# Substitutions in a minibinder against a Phocaeicola HTH domain-containing protein

The target was an HTH domain-containing protein from Phocaeicola, possibly a single domain of it.

Target sequence: MVSNNIVDYLERIKGLYTLIKQEHTGSLSDIAKKMRLSRRTIANYISELKSLGADISYDKQRNTYFFNNEFTLYATFEVKLST

Starting minibinder: RRVSLEEAAAYFSRGGDEPAGRELAEAYESAPSLEELAERFIEIFRRILEEKGELAAARQLLRFFNFLAREGLSEEEREEFIRHFEEAFERLRQ

The predicted pose of the binder on its target:
């Protein structure tokens, strides 16, 4: 049986993808605060996005992470894993 | 199939789990239909879930989706695969 932990992971990494796409993330600490996750967890998600093909950099002047390439995250399968 | 076995295996193994990545790539190369591909993937996913836990399984699921959508299937094939995968995944939830 698939649990809510899998759904939570997918929703969280999709949420991070959305923040980076919008280019309004802030620093790593700011993202961690927004998403109520540890900085280490956010860093792990960024690494995962990179392993999927994303080219992500941090822009100090705009205080935001951004994609250097045209990257789309496919987490489509809005499987209802809970009620 | 759009990419070679070696290309698929490299993609699936980027997260550091090379044995699972190779197994997924072999399923992608060898499955005779999109329905069979979905069934083989669900079996591999179930085994990762049992052996390595939910987070490991979720990471491989995400990687598989992004491979199929980006490199492995046309948009038309992807829609068909998704239907079969969702049916098989729902049975796994039972």
């Amino acid at each position: 049986m698939v649990s809510n932990n899998i759904v939570d992971y997918l929703e969280r990494i999709k949420g991070l993808y959305t923040l980076i796409k919008q280019e309004h993330t802030g620093s790593l600490s700011d993202i961690a605060k927004k998403m109520r996750l540890s900085r280490r967890t956010i860093a792990n998600y960024i690494s995962e996005l990179k392993s999927l093909g994303a080219d992500i950099s941090y822009d100090k002047q705009r205080n935001t992470y951004f994609f250097n390439n045209e990257f789309t995250l496919y987490a489509t399968f809005e499987v209802k894993l809970s009620t | 199939r759009r990419v070679s076995l070696e290309e698929a295996a490299a993609y699936f193994s980027r997260g550091g789990d090379e044995p699972a990545g190779r197994e997924l790539a072999e399923a992608y190369e060898s499955a005779p239909s999109l329905e069979e591909l979905a069934e083989r993937f669900i079996e591999i996913f179930r085994r990762i879930l049992e052996e390595k836990g939910e987070l490991a399984a979720a990471r491989q699921l995400l990687r598989f989706f992004n491979f199929l959508a980006r490199e492995g299937l046309s948009e038309e094939e992807r829609e068909e695969f998704i239907r079969h995968f969702e049916e098989a995944f729902e049975r796994l939830r039972q």

All structures and binding effects described here were computed, and none was measured.

## The ends of the interface

The first variant changed binder tyrosine 11 to phenylalanine, leucine 92 to glutamate and arginine 93 to valine. Tyr11, in helix 1, had packed against target Leu52 and hydrogen-bonded to its backbone. In helix 5, Leu92 had grazed target Met1 and Val2, while Arg93 had touched Val2 and bonded to the Lys80 backbone. Predicted affinity rose, and the variant became the baseline. Phe11 only brushed target Leu52, Glu92 made no lasting contact, and the Val93 backbone bonded to that of target Met1. The contacts did not explain the gain, though the original hydrogen bonds appeared dispensable.

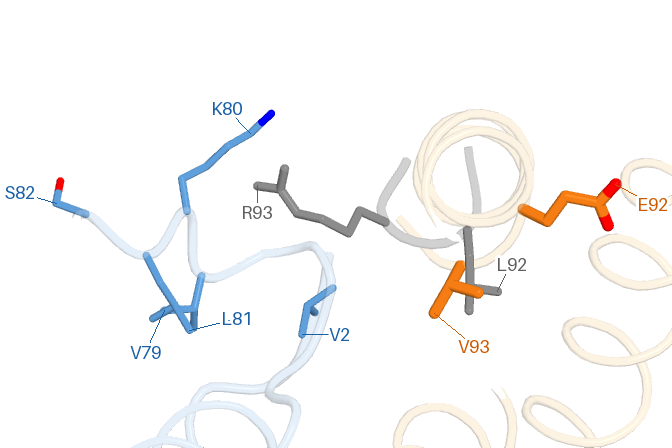
Arginine 93 to valine and leucine 92 to glutamate near target Val2, Val79 and Lys80, with old side chains gray, new ones orange and target residues blue. These views use one predicted model apiece and draw its polar contacts as dashes; the description keeps to bonds found in a majority of the models.

## Helix 4 and its surroundings

Binder phenylalanine 65 was changed to glycine and asparagine 66 to glutamine. Phe65 had rested on target Thr76 and Phe77; Asn66 had touched Leu52 and Tyr74 and bonded to the Tyr74 backbone. The pair was predicted to be neutral and was not kept. Gln66 bonded to the backbone of target Thr72 and Tyr74, and binder Phe81 met target Phe77, possibly offsetting the missing ring.

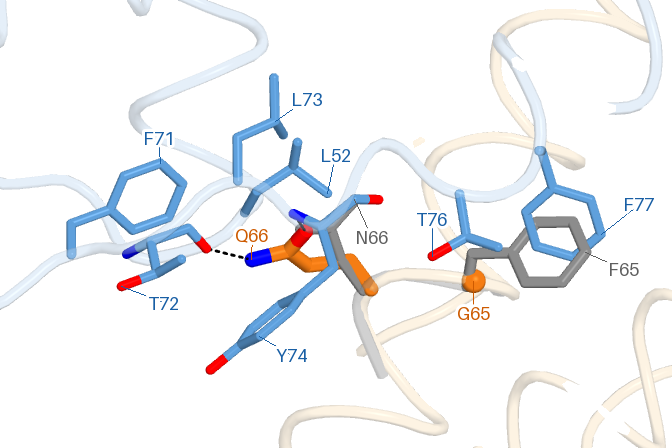
Asparagine 66 to glutamine and phenylalanine 65 to glycine beside target Leu52, Thr72, Tyr74 and Phe77.

The next variant changed alanine 58 to phenylalanine and arginine 59 to serine. Ala58 had sat against target Ile6 and Tyr9, and Arg59 had packed on Tyr9 and formed a salt bridge with Glu48. Computed binding went down. Phe58 additionally reached target Val2 and Asn5, while Ser59 offered Glu48 only a hydrogen bond. Crowding by the ring or loss of the charge pair may have outweighed the added contact.

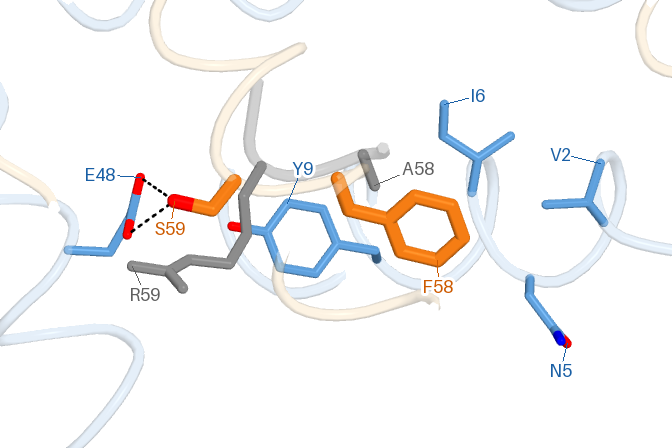
Alanine 58 to phenylalanine and arginine 59 to serine against target Ile6, Tyr9 and Glu48.

Glutamate 54, asparagine 66 and glutamate 86 were each changed to aspartate. Glu54 had bonded to target Ser3 and Asn5 and touched Ile6, Asn66 had bonded to the Tyr74 backbone, and Glu86 had lain against Phe77. This variant was predicted to bind worse. Asp54 lost the Ser3 bond, and the other aspartates hardly met the target. Unlike asparagine or glutamine, aspartate has no side-chain amide to donate a hydrogen bond, a plausible handicap at position 66.

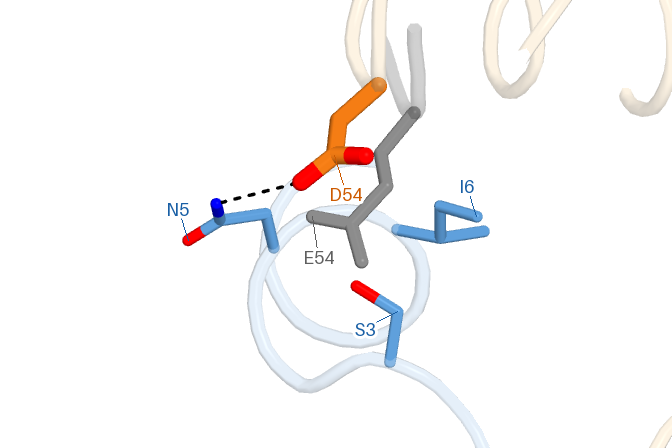
Glutamate 54 to aspartate beside target Ser3, Asn5 and Ile6.

Another variant changed arginine 14 to lysine, phenylalanine 65 to tyrosine and arginine 70 to glutamine. The arginines had bonded to the backbone of target Ser51 and Leu52, respectively, and Phe65 had covered Thr76 and Phe77. Predicted affinity held level, and the baseline stood. Both bonds disappeared, while Tyr65 packed on target Tyr74 and Phe77. The bonds may have been worth little, or the new ring contact may have compensated.

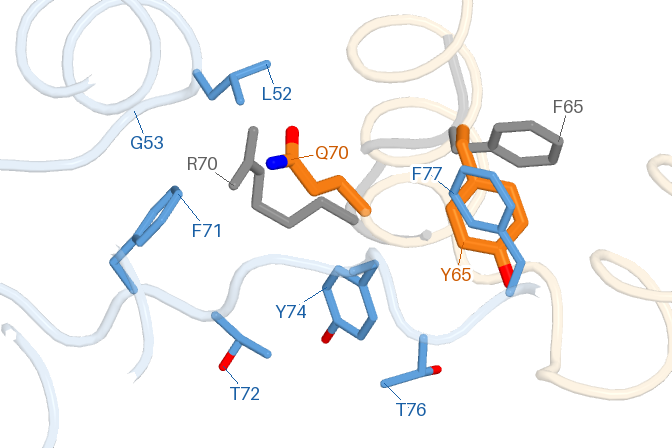
Phenylalanine 65 to tyrosine and arginine 70 to glutamine near target Leu52, Tyr74 and Phe77.

Leucine 49 was changed to tryptophan, arginine 70 to tyrosine and glutamine 94 to phenylalanine. Leu49, in helix 3, had grazed target Ile6, Arg70 had bonded to the Leu52 backbone, and the terminal Gln94 had touched Met1. The set was predicted to be strongly deleterious. Trp49 met target Ser3, Tyr70 moved its bond to the Thr72 backbone, and Phe94 made only glancing contacts. These bulky rings apparently found no pockets to fill, though the contacts did not account for so large a loss.

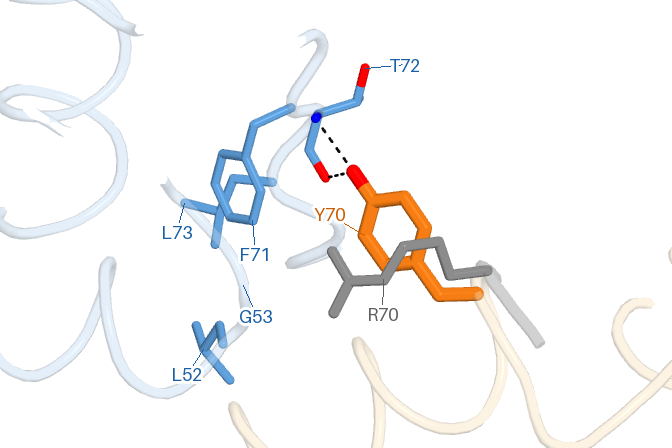
Arginine 70 to tyrosine beside target Leu52, Thr72 and Leu73.

The following variant changed phenylalanine 11 to methionine, glutamate 54 to phenylalanine, alanine 58 to valine and arginine 70 to histidine. Phe11 and Arg70 had bordered target Leu52, Glu54 had bonded to Ser3 and Asn5, and Ala58 had faced Ile6 and Tyr9. Predicted affinity fell steeply, and no reliable complex was obtained. Removing a polar partner while adding a branched side chain nearby may have spoiled the fit around target Ile6.

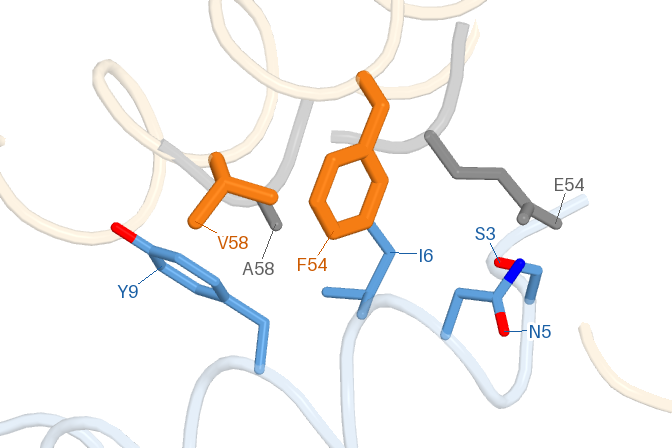
Glutamate 54 to phenylalanine and alanine 58 to valine with target Ser3, Asn5, Ile6 and Tyr9.

Phenylalanine 45 was changed to tyrosine, alanine 58 to leucine and arginine 59 to alanine. Phe45 had brushed target Ile6, Ala58 had fitted against Ile6 and Tyr9, and Arg59 had paired with Glu48. The modelled complex scored far below the baseline, and its arrangement was uncertain. Enlarging position 58 while removing the neighboring salt bridge again seemed a likely cause, although the two effects could not be separated.

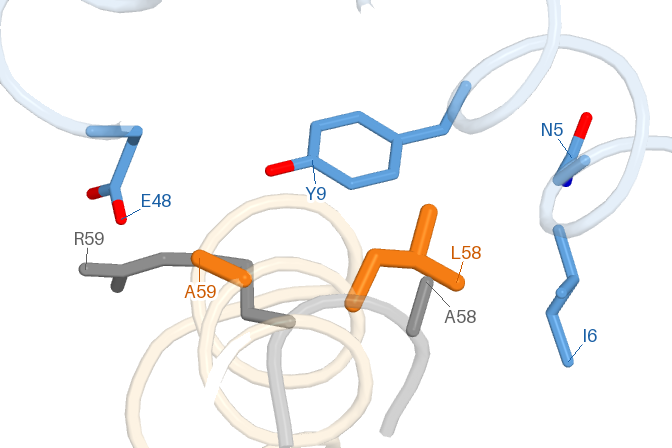
Alanine 58 to leucine and arginine 59 to alanine with target Ile6, Tyr9 and Glu48.

Next came leucine 61 to alanine, leucine 62 to phenylalanine and glutamine 94 to glutamate. Leu61 had lightly touched target Leu10, Leu62 had nestled among Tyr9, Leu10, Ile13 and Leu52, and Gln94 had met Met1. Computed binding went down sharply, leaving no dependable binding mode. A rigid ring may not have fitted the hydrophobic patch that Leu62 occupied, and shortening Leu61 may have loosened the packing beside it.

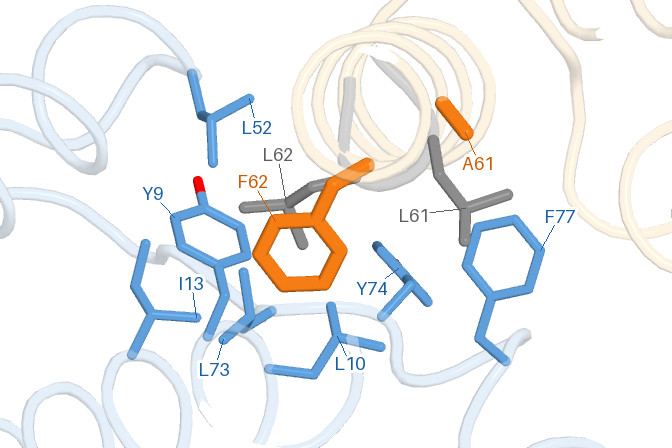
Leucine 62 to phenylalanine and leucine 61 to alanine with target Tyr9, Leu10, Ile13 and Leu52.

## Helix 5 and the neighboring helices

Isoleucine 82 was changed to arginine and phenylalanine 89 to tyrosine. Ile82 had grazed target Phe77, and Phe89 had packed on Val2 and Phe77. The variant was predicted to bind better and became the baseline. Arg82 lay against target Phe77, Tyr89 touched Met1 and Val2 and bonded to the Ser3 backbone, and binder Glu90 gained a bond to the Met1 backbone. Arginine's reach and tyrosine's hydroxyl could each have helped at this partly polar edge.

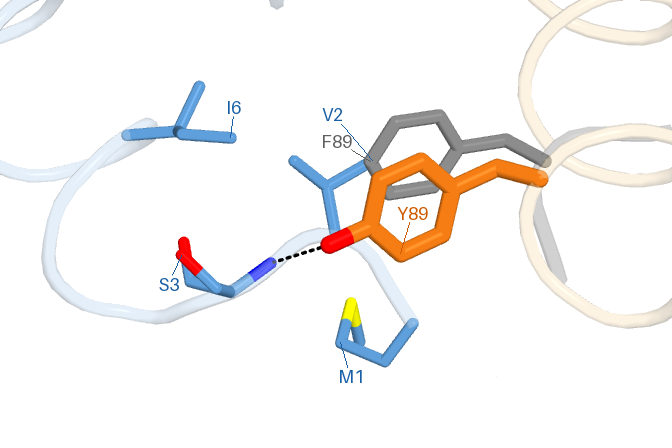
Phenylalanine 89 to tyrosine near target Met1, Val2 and Ser3, with the old binder laid onto the new pose.

A further variant changed alanine 58 to isoleucine, arginine 63 to proline, arginine 82 to glutamate and glutamine 94 to histidine. Ala58 had touched target Ile6 and Tyr9, Arg63 had engaged Glu48, Ser51 and Leu52, Arg82 had rested on Phe77, and Gln94 had bonded to the Met1 backbone. These substitutions were predicted to be highly deleterious, and the binder could not be placed with confidence. Proline probably disrupted helix 4 as well as removing the salt bridge to target Glu48, but the other changes may have contributed.

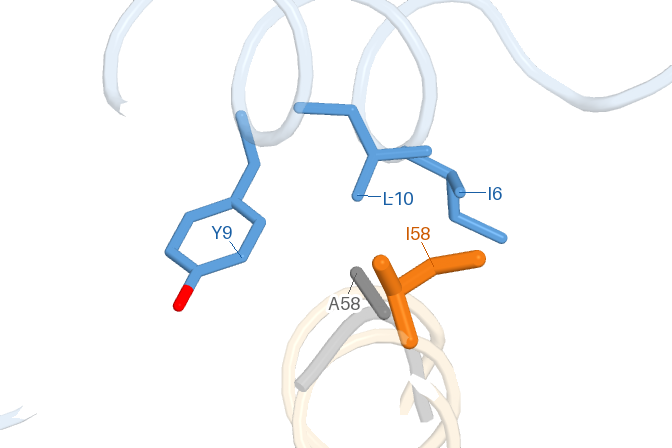
Alanine 58 to isoleucine against target Ile6, Tyr9 and Leu10, with the variant laid onto the earlier design's pose.

Phenylalanine 11 was changed to asparagine, phenylalanine 65 to leucine and tyrosine 89 to valine. The three rings had covered, respectively, target Leu52, the loop from Tyr74 to Thr76, and Met1 and Val2. Predicted affinity fell markedly. Asn11 and Val89 lost hold of the target, and Leu65 shifted to target Phe77. The smaller side chains at 11 and 89 were probably unable to span the gap.

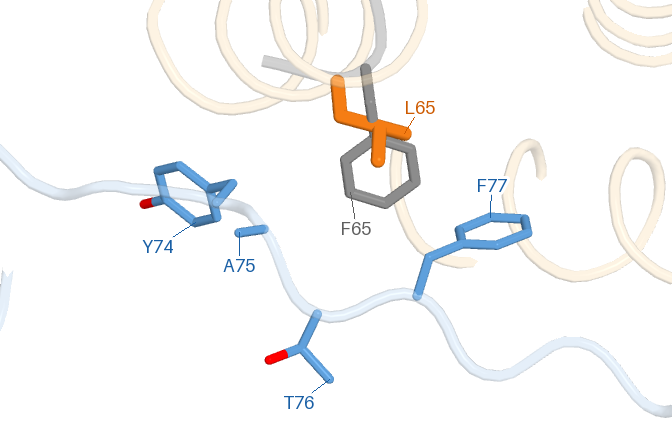
Phenylalanine 65 to leucine beside target Tyr74, Ala75, Thr76 and Phe77.

The next substitutions were phenylalanine 12 to leucine, isoleucine 42 to phenylalanine and leucine 55 to arginine. Only Leu55 had made steady contact, with target Tyr9. In prediction, the variant scored above the baseline and replaced it. None of the new side chains held onto the target; binder Arg63 gained packing on target Ser51, while binder Arg14 lost its bond there. The contacts offered no clear explanation, and a change within the binder's own fold was one possibility.

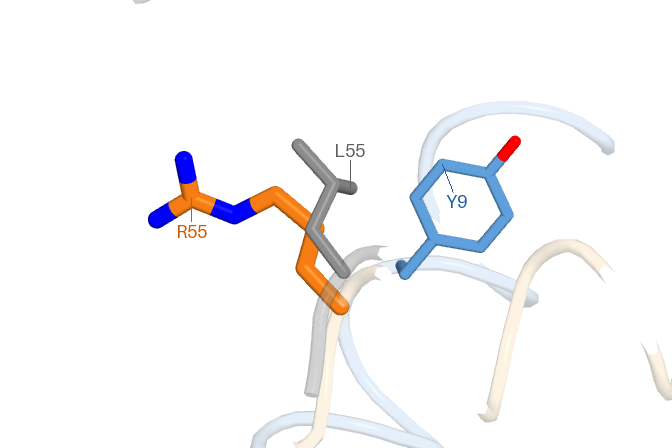
Leucine 55 to arginine near target Tyr9.

Phenylalanine 11 was then changed to threonine, phenylalanine 85 to proline and glutamine 94 to histidine. Phe11 had packed on target Leu52 and Phe85 on Phe77, whereas Gln94 had no stable partner. The variant was predicted to bind far worse and yielded no trustworthy complex. It removed aromatic packing on both flanks, and proline likely distorted helix 5.

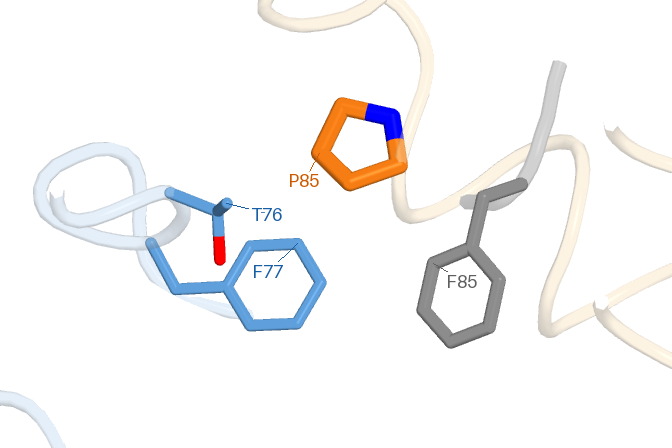
Phenylalanine 85 to proline near target Thr76 and Phe77, with the variant laid onto the earlier design's pose.

## Contacts with the target's first helix and C-terminal loop

One variant combined alanine 58 to leucine, phenylalanine 65 to asparagine, arginine 70 to isoleucine and arginine 82 to alanine. Ala58 had met target Ile6 and Tyr9, Phe65 the loop from Tyr74 to Thr76, Arg70 the Leu52 backbone and Arg82 Phe77. Computed binding dropped a long way. Asn65 and Ala82 touched target Phe77, and Ile70 made no steady contact. Leu58 kept the same partners, but binder Glu54 and Arg59 stopped packing on target Ile6 and Tyr9, suggesting that leucine wedged the helices apart.

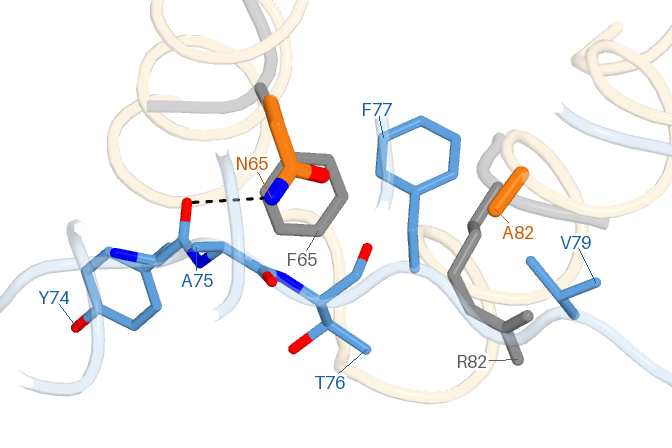
Phenylalanine 65 to asparagine and arginine 82 to alanine along target Tyr74 to Phe77 and Val79.

Another combined phenylalanine 65 to methionine, arginine 70 to glutamine, alanine 88 to leucine and valine 93 to leucine. Phe65 had lain along target Tyr74 to Thr76 and Arg70 had bonded to the Leu52 backbone; the other two had no regular target contact. The set was predicted to be beneficial and became the baseline. Met65 packed on target Ala75, Gln70 kept the backbone bond, and neither leucine engaged the target. Binder Arg82 left target Phe77 for a salt bridge with Glu78, whose backbone bonded to binder Glu86. The loop may have settled better against helix 5, but no single substitution could be credited.

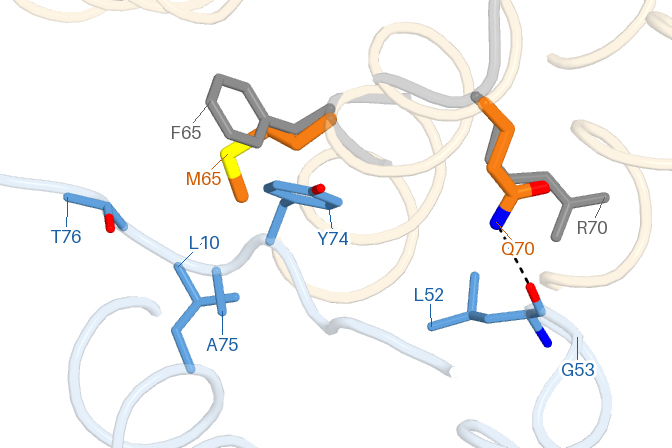
Phenylalanine 65 to methionine and arginine 70 to glutamine near target Leu52, Tyr74 and Ala75.

Glutamate 18 was changed to proline and leucine 61 to glutamine. Glu18, in helix 2, had been clear of the target, while Leu61 now packed on target Phe77. The variant was predicted to bind worse. Gln61 only skimmed target Leu10, Thr76 and Phe77, and binder Met65 lost contact with target Ala75. A polar amide probably suited this hydrophobic site poorly, though Pro18 could have affected the fold.

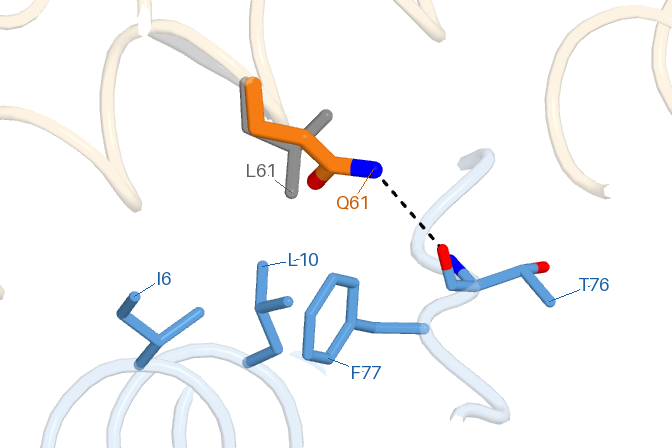
Leucine 61 to glutamine among target Ile6, Leu10, Thr76 and Phe77.

Arginine 14 was changed to lysine, alanine 58 to glycine and glutamate 76 to alanine. Arg14 had grazed target Ser51, Ala58 had packed on Ile6 and Tyr9, and Glu76 had no steady contact. Predicted affinity fell. Lys14 and Ala76 changed little in their own contacts, but Gly58 scarcely touched the target, and the salt bridge between binder Arg82 and target Glu78 was lost. Glycine likely left a gap and made helix 4 less stable.

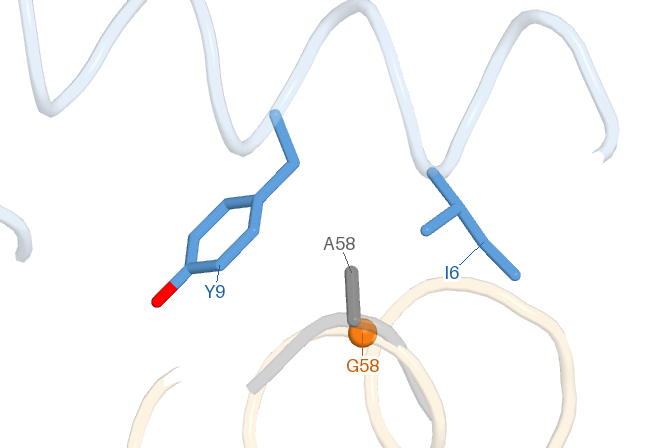
Alanine 58 to glycine opposite target Ile6 and Tyr9.

## The interface as a whole

The best design was the baseline that introduced Met65, Gln70, Leu88 and Leu93. It also carried Phe11, Leu12, Phe42, Arg55, Arg82, Tyr89 and Glu92 from earlier variants. It was predicted to bind far better than the starting design, with a confidently modelled interface.

Final minibinder: RRVSLEEAAAFLSRGGDEPAGRELAEAYESAPSLEELAERFFEIFRRILEEKGERAAARQLLRFMNFLAQEGLSEEEREEFRRHFEELYERELQ

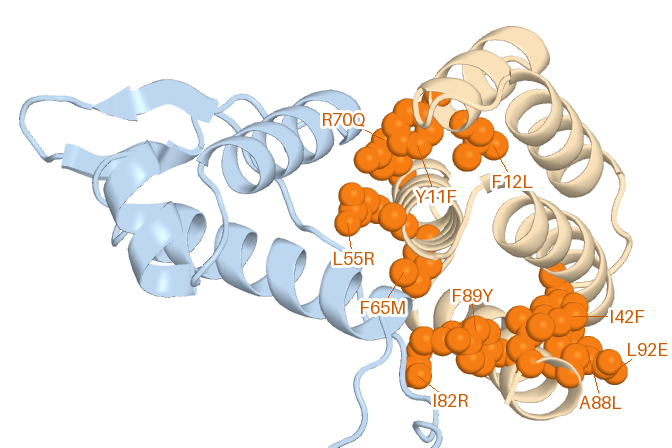
The final complex, with the target pale blue, the binder pale orange and side chains that differ from the start as orange spheres.

Because substitutions came in groups, preferences at single positions remained inferences. The predictions favored a close hydrophobic fit along binder helix 4: alanine at 58 against target Ile6 and Tyr9, leucine at 61 against Phe77, and leucine at 62 among Leu10, Ile13, Leu52 and Ala75. Around it they favored binder Glu54 bonding to target Asn5, arginines at 59 and 63 pairing with target Glu48, and an amide at 66 for the target Tyr74 backbone. Position 65 was more permissive, with methionine in the best design, and position 70 accepted arginine or glutamine.

On the flanks, the predictions favored phenylalanine at binder position 11 over target Leu52 and at 85 over Phe77, along with arginine at 82 and glutamate at 86 toward target Glu78. They also favored tyrosine at 89, which in the final model bonded to target Asn4 and packed on Ile6, Phe77 and Val79. They disfavored variants that enlarged or removed the side chain at 58, gave up the arginines facing target Glu48, put aspartate at 66, shrank the rings at 11 or 89, or placed proline within helix 4 or 5.